# Tuning a minibinder against a DDE-type integrase

The target is a DDE-type integrase/transposase/recombinase from Bacilli, possibly a single domain of the full protein.

Target sequence: KKFKPGYSLSDHINRKNLIQTEPTKKNKVWSTDITYIPTQQGRDYLSTIMDRYTKKVIAWDLGKRMTVELVQKTLNKAIKSQDYPEAVILHSDQGSQYTSLEYEELLKYYGMTHSFSR

Starting minibinder, 88 residues: MEIIILAINEDTNQVLVAVKNDDGTYSLRSFDFDEDGNPENPSSSGYTYSEEDIKEMKDDFKKDPSAFQYDEDDKEIEEAAKEVLKKQ

The predicted pose of the binder on its target:
Amino acid sequence: KKFKPGYSLSDHINRKNLIQTEPTKKNKVWSTDITYIPTQQGRDYLSTIMDRYTKKVIAWDLGKRMTVELVQKTLNKAIKSQDYPEAVILHSDQGSQYTSLEYEELLKYYGMTHSFSR
Amino acid sequence: MEIIILAINEDTNQVLVAVKNDDGTYSLRSFDFDEDGNPENPSSSGYTYSEEDIKEMKDDFKKDPSAFQYDEDDKEIEEAAKEVLKKQ
């Protein structure tokens, strides 16, 4: 089991798992992930956002590289498709596309809170 | 034109398809339809896939249908996708 030492606030944005219980209605907690689509020639990437209450994928994008742009596009589609909900928690892993300044600023712009798996 | 629908999301009007190439391989395409039925935000795979790859991928998507909403009986989006791809 992994040891989780304390961190000073200045060294880290708090990257914690904020999901203690499953949500009780849609557009409260979304999960996002990139699915690796392997071929013998290489790989493509499918970025997805899923609503944790409905269990439905509410947006996706196909891309050739795992970039910040790819995950930003997926987020913009999800937000638009749900008519710009407020106070959504977005749960992701700590991949560099999700911890980038550009992605964090987009979440802040939409009023979202970022939850992280370890 | 020969396509295989891999996933449809009717709430967002998004489609993921495999399109058969002249050499018998497949390319992945994704696009959205706006409220007027026009395609938006097209993207394509960087690689080609065999028919077996596509069958496996489709089976994998169906194992978790709650993740991708897919109603195989709804042909309207499928036909719209074919029309868009025929013009490209």
């Amino acid at each position: 089991k992994k040891f989780k030492p304390g961190y000073s606030l200045s060294d880290h944005i708090n990257r914690k798992n904020l999901i203690q219980t499953e949500p009780t209605k849609k557009n409260k907690v979304w999960s996002t992930d990139i699915t690796y689509i392997p071929t013998q020639q290489g790989r493509d990437y499918l970025s997805t956002i899923m609503d944790r209450y409905t269990k439905k994928v509410i947006a996706w994008d196909l891309g050739k590289r795992m970039t910040v742009e790819l995950v930003q596009k997926t987020l913009n589609k999800a937000i638009k498709s749900q008519d710009y909900p407020e106070a959504v928690i977005l749960h992701s892993d700590q991949g560099s596309q999700y911890t980038s300044l550009e992605y964090e600023e987009l979440l802040k712009y939409y009023g979202m809170t970022h939850s992280f798996s370890r | 034109m020969e396509i295989i629908i891999l996933a449809i999301n009717e709430d967002t009007n998004q489609v993921l398809v495999a399109v058969k190439n002249d050499d018998g391989t497949y390319s992945l395409r994704s696009f959205d339809f706006d409220e007027d039925g026009n395609p938006e935000n097209p993207s394509s795979s960087g690689y080609t896939y065999s028919e077996e790859d596509i069958k496996e991928m489709k089976d994998d998507f169906k194992k978790d249908p709650s993740a991708f909403q897919y109603d195989e009986d709804d042909k309207e989006i499928e036909e719209a996708a074919k029309e868009v791809l025929k013009k490209q």

The site on the target spans strands carrying I37, D44, L46 and I58 to W60, a loop from T39 to G42, another containing K56 and V57, and a helix bearing K77.

Each step applies changes to the baseline, the best design so far. All structures and effects are computed rather than measured, and come from comparing predicted interfaces.

## What does N9S/Y47P/E78I do?

The variant is a poorer predicted binder, with no reliable placement on the target. In the baseline, binder N9 hydrogen-bonds to the target's V57 backbone, Y47 lies along target Q41 to R43, and E78 has no lasting contact. Proline may distort the loop at 47, but the changes cannot be separated.

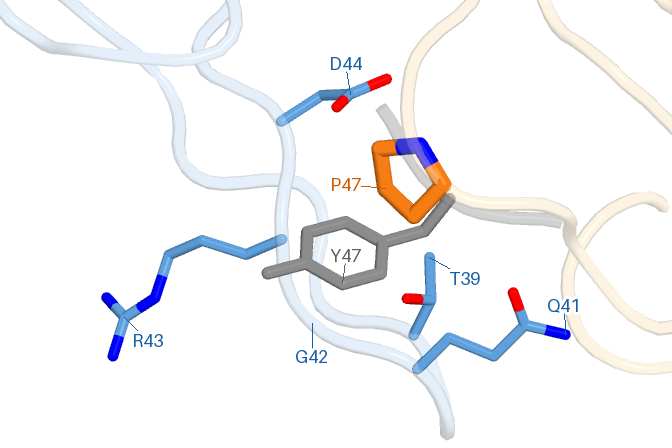
Y47P beside target T39 to D44, with the old side chain gray, the new one orange and target residues blue. Each close-up shows one of several predicted models, with close polar atoms joined by dashes; the text goes by what most predictions agree on, which may be fewer bonds.

## How does L16K/L28P/S66A fare?

It scores below the baseline, and its position is uncertain. Binder strand residue L16 originally rests on target W60, while L28 and S66 only graze the target. A charge in a hydrophobic contact and a proline in a strand are both plausible costs.

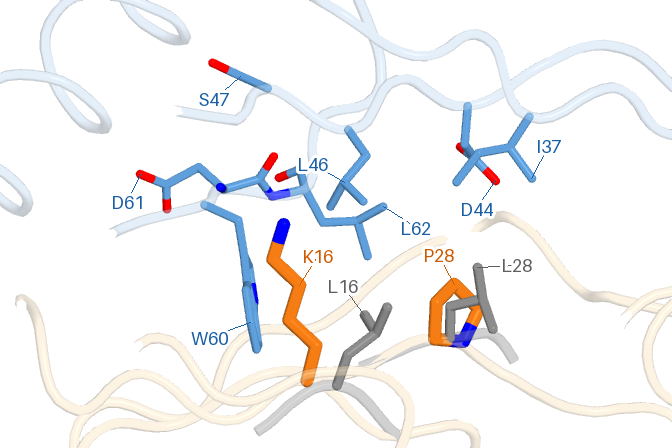
L16K/L28P overlaid on the earlier pose, near target I37, W60 and L62.

## What comes of N9K/Y47R/Q69R?

The calculation disfavors it and finds no dependable complex. The binder gains positive charges where N9 meets target V57, Y47 meets target R43, and Q69 meets target K56. Repulsion from R43 and K56 may contribute.

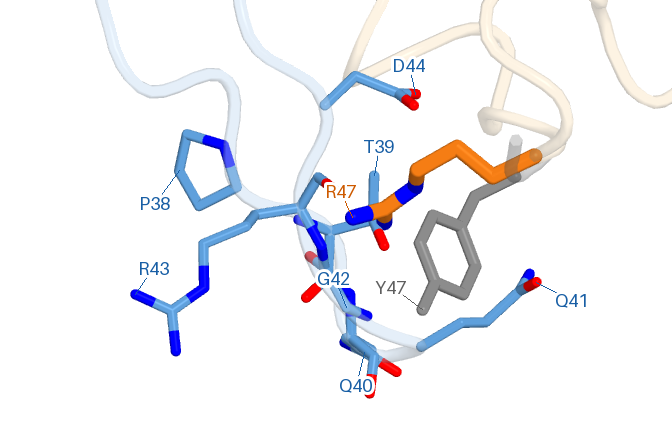
Y47R overlaid on the earlier pose, beside target P38 to D44.

## What is the effect of Q14T/S45K?

The pair is expected to reduce affinity, and no clear binding mode emerges. Binder Q14, on the second strand, lies against target W60 and hydrogen-bonds to its backbone, which threonine may be too short to reach. S45K also puts a lysine near target K64.

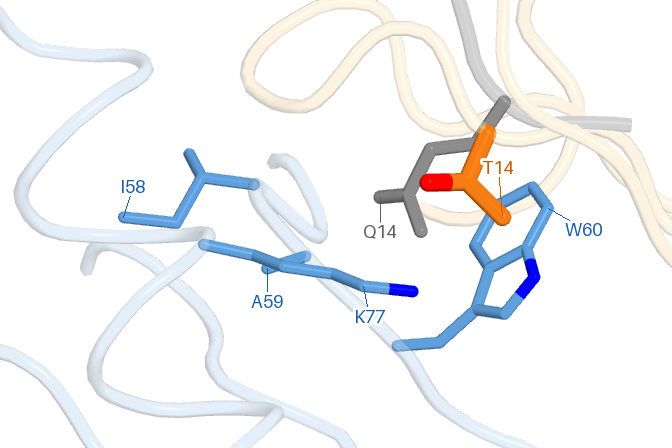
Q14T overlaid on the earlier pose, with target I58, A59, W60 and K77.

## What happens with F68N?

The modelled interface deteriorates, leaving the binder without a settled position. Its loop residue F68 normally nestles against target L46, V57 and W60. This design appears to depend on that hydrophobic cover, which a small polar asparagine cannot supply.

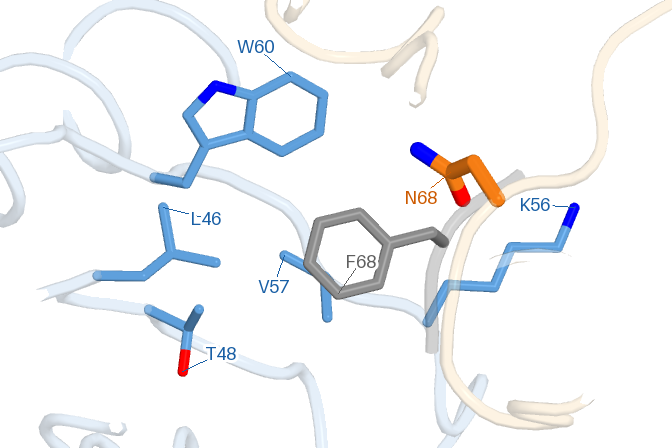
F68N near target L46, V57 and W60.

## Does E72V make a difference?

It scores about level with the baseline and is not kept. Neither glutamate nor valine at this binder loop position makes a persistent target contact.

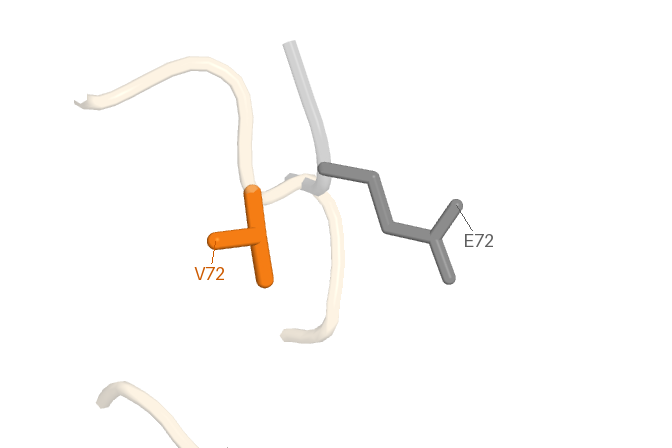
E72V, with no target residue close enough to draw.

## Where does A7M/D53E/F68N lead?

This is a better predicted binder and becomes the baseline. On the binder's first helix, E53 hydrogen-bonds to target T39 and the Q40 backbone, where the shorter aspartate has no steady partner. Binder M7 stays on target W60, N68 trades hydrophobic packing for a hydrogen bond to the target's V57 backbone, and binder F61 now meets target L46.

Since F68N alone is disfavored, one or both of its companions must make the difference, perhaps through glutamate's extra reach or methionine's extra bulk.

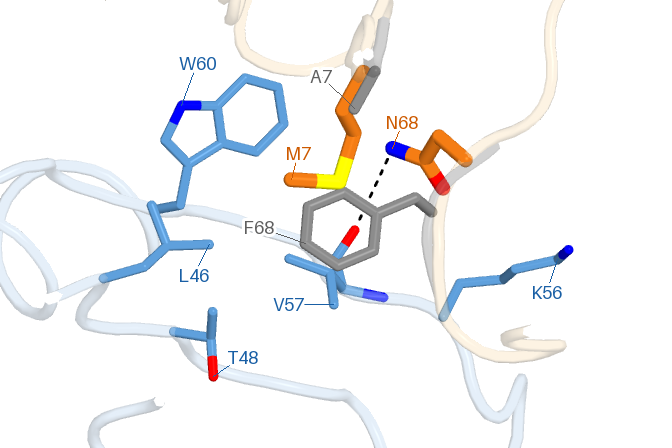
F68N and A7M near target L46, V57 and W60.

## How does M57I compare?

The modelled interface improves, and the change is carried forward. Both side chains sit against target I37 from the binder's first helix. Elsewhere, binder S43 gains a hydrogen bond to target D61, while binder N9 loses one to the target's I58 backbone. The stiffer, branched isoleucine may fit more snugly, though the contacts do not settle the reason.

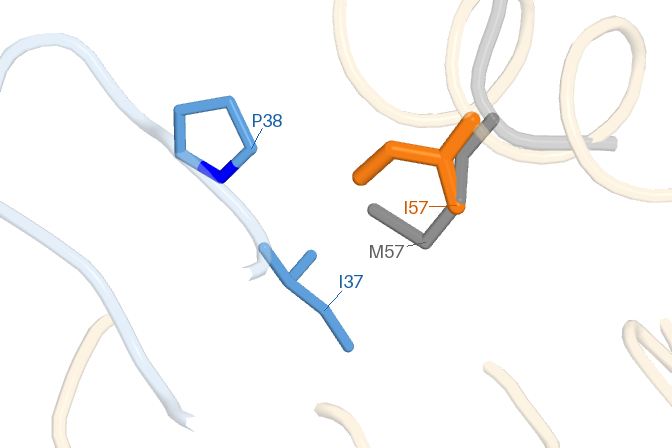
M57I beside target I37 and P38.

## What does D32S/E53F do?

It scores far below the baseline. Binder S32 gives up the salt bridge to target K77. Binder F53 leans on target P38, but its ring cannot hydrogen-bond to T39 or Q40, and binder T48 and Y49 lose hydrogen bonds nearby. Either change could be responsible.

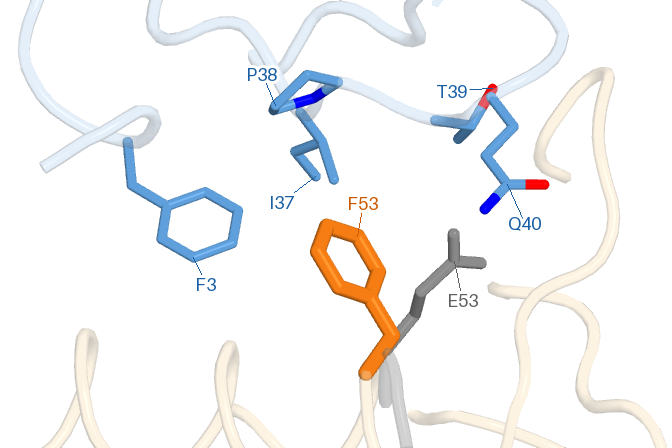
E53F near target I37 to Q40.

## What follows from Y47L/A67K?

Predicted affinity is essentially unchanged, so the baseline stays. Binder L47 covers the same target stretch as tyrosine, plus D44, suggesting that a ring is not required. Binder K67 only brushes the target. Elsewhere, binder Q69 takes over from N68 in hydrogen-bonding to the target's V57 backbone.

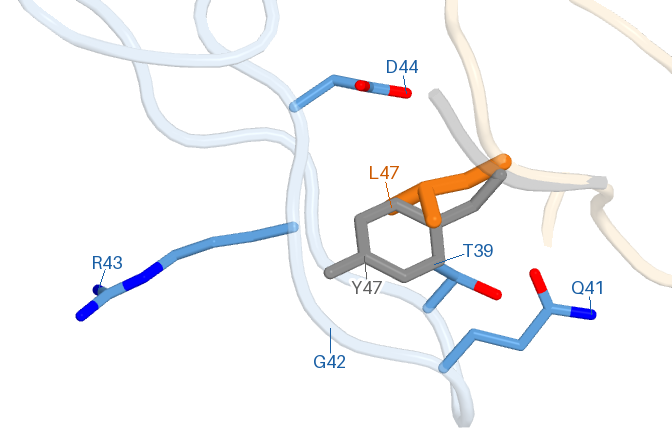
Y47L against target T39 and Q41 to D44.

## How does E40D/Y47M/E53Y turn out?

The calculation strongly disfavors it and cannot place it reliably. In the baseline, binder E40 forms a salt bridge with target K80, Y47 covers the target's T39 loop, and E53 hydrogen-bonds to that loop. An aromatic at 53 again accompanies a large drop, though a shortened acid at 40 or the methionine could also matter.

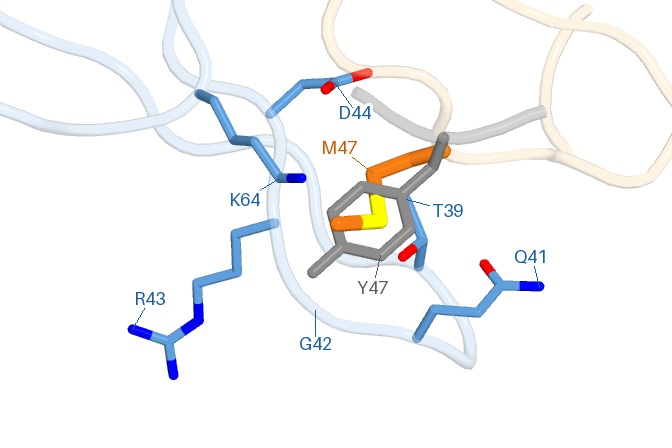
Y47M near target T39, Q41 to D44 and K64.

## What about S30Y/E40M?

This is a much poorer predicted binder, with no trustworthy pose. Binder S30, on the third strand, hydrogen-bonds to target W60, and tyrosine may be too bulky there. Methionine at 40 also removes the charge that pairs with target K80.

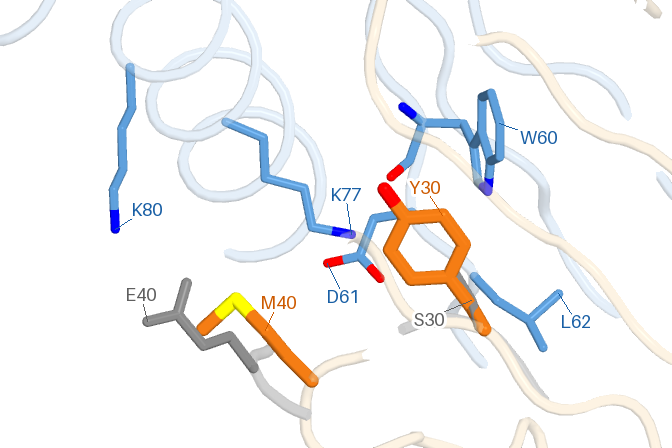
S30Y/E40M overlaid on the earlier pose, near target W60, L62, K77 and K80.

## What is the effect of V15L/S44T?

The pair is favored by the calculation and joins the baseline. As before, binder strand position 15 only skims target W60, and loop position 44 skims target L62 and K64. Binder Q14 gains contact with target A59, but the contacts offer little explanation beyond that.

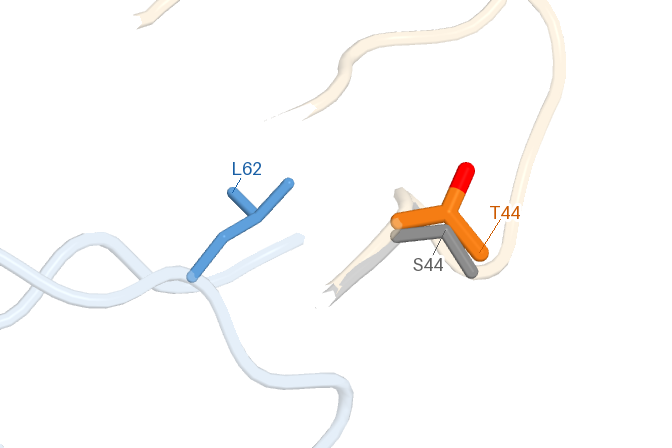
S44T beside target L62.

## What happens with I8R/L28K/P65K?

These changes are expected to reduce affinity sharply, and the binder's placement becomes uncertain. Binder L28 otherwise sits on target I37 and L62, a nonpolar setting ill suited to lysine, and the P65 backbone hydrogen-bonds to target K56. I8 hardly meets the target, so arginine there might instead upset the binder's own sheet.

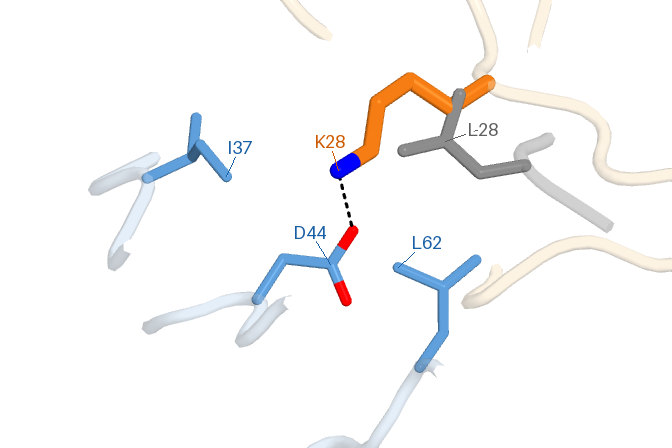
L28K near target I37, D44 and L62.

## How does N9S/D32E/P65F fare?

It scores above the baseline and replaces it. Binder loop residue F65 exchanges a backbone hydrogen bond to target K56 for packing against target T48, M50 and V57, a largely nonpolar patch that plausibly suits a ring. Binder E32 preserves the salt bridge to target K77. Binder S9 stays on target W60 but drops the hydrogen bond to V57, while binder T12 gains one to the target's I58 backbone. No single change can be credited.

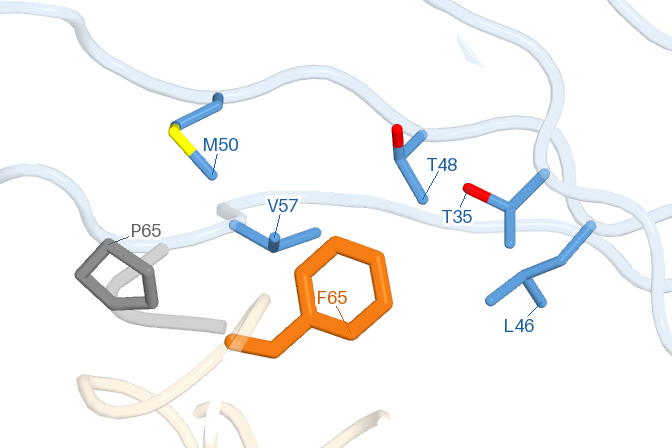
P65F near target T48, M50 and V57, with the old binder overlaid on the new pose.

## Does T12S/L15V make a difference?

The modelled interface holds about steady, and the baseline remains. Binder S12 keeps threonine's contacts with the target's I58 backbone and A59, so the methyl group seems dispensable. Position 15 stays at the fringe of target W60.

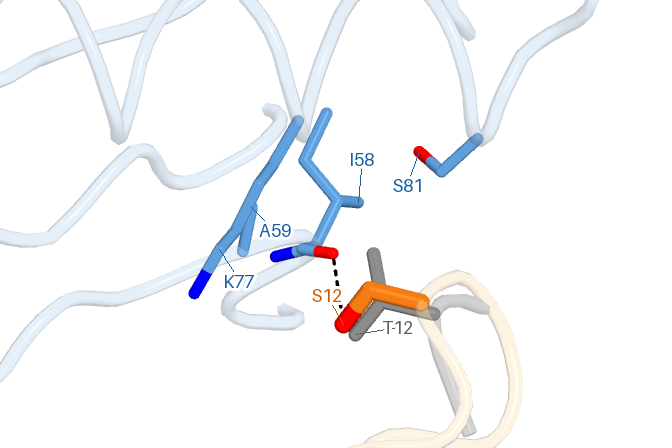
T12S near target I58, A59, K77 and S81.

## What comes of D11P/Y47K?

The result is a poorer predicted binder. Binder P11 still touches target I58, and K47 forms a salt bridge with target D44. However, binder G46 loses its backbone hydrogen bond to D44, and binder Y49 and F61 each lose an interaction with target I37. The new charge pair may come at the expense of its neighbors.

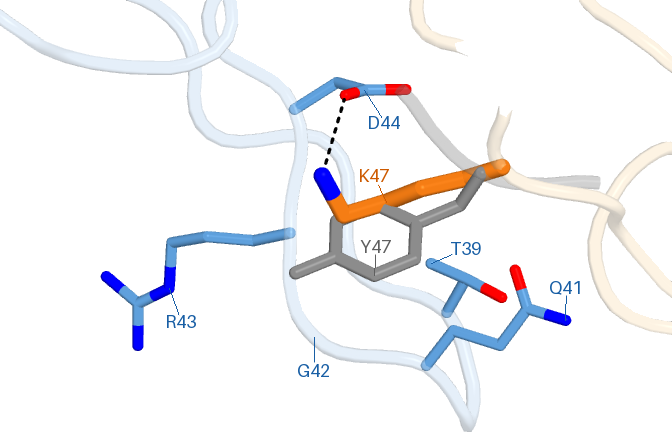
Y47K beside target T39 and Q41 to D44.

## Where does S9H/E32Q/Y49R lead?

The calculation disfavors it. Binder H9 reaches target K56 and I58, and R49 forms a salt bridge with target D44. But R49 lacks tyrosine's packing on target I37, neutral Q32 loses the salt bridge to target K77, and binder T12 and G46 lose hydrogen bonds. These losses apparently outweigh the gains.

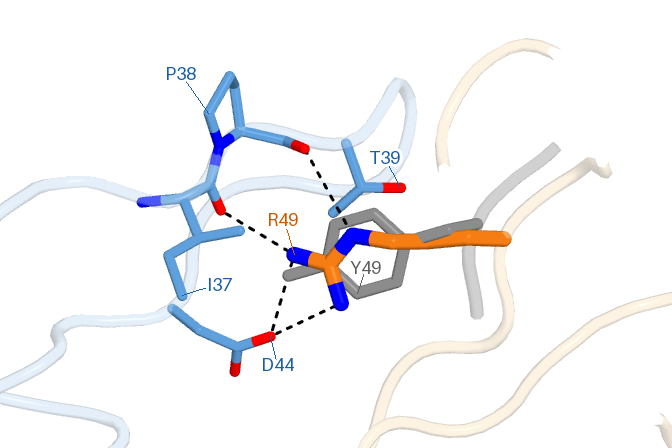
Y49R near target I37, P38, T39 and D44.

## The resulting design

The best design carries A7M/N9S/V15L/D32E/S44T/D53E/M57I/P65F/F68N. It scores far above the start, and its interface is confidently predicted.

Final sequence: MEIIILMISEDTNQLLVAVKNDDGTYSLRSFEFDEDGNPENPSTSGYTYSEEEIKEIKDDFKKDFSANQYDEDDKEIEEAAKEVLKKQ

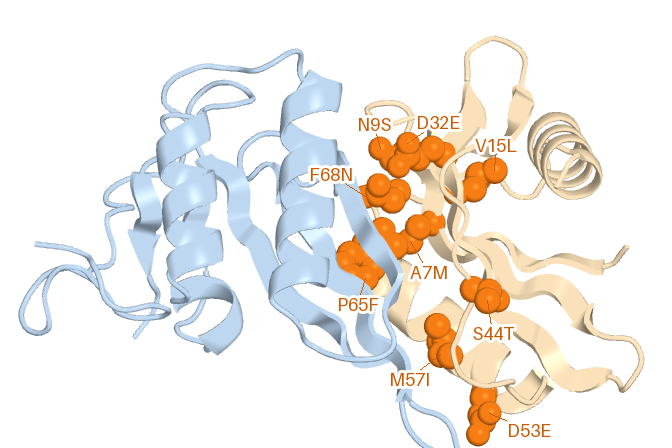
The final complex, with the target pale blue, the binder pale orange and side chains that differ from the start as orange spheres.

## What this target wants

The predictions favor hydrophobic cover across the target's strands. Binder M7 and L16 lie on target W60, binder L28, I57 and F61 gather around target I37, and binder F65 covers target M50 and V57. Isoleucine outscores methionine at binder position 57. At 68, asparagine is disfavored in the starting design but accepted alongside M7 and E53.

Around that center, they favor well-placed polar groups: an acid at binder 32 for target K77, glutamate at 53 for target T39 and Q40, and tyrosine at 49 for target I37 and D44. Binder T12, Q14 and N68 hydrogen-bond to the target's backbone between V57 and W60, and the small S30 bonds to target W60. Tyrosine or leucine suits binder position 47.

The calculation disfavors variants with lysine in the binder's hydrophobic contacts at 16 or 28, proline at 28 or 47, aromatics at 30 or 53, or a positive charge at 47 or 49, even when a salt bridge forms. Each of these comes bundled with other changes, so they are best treated as cautions.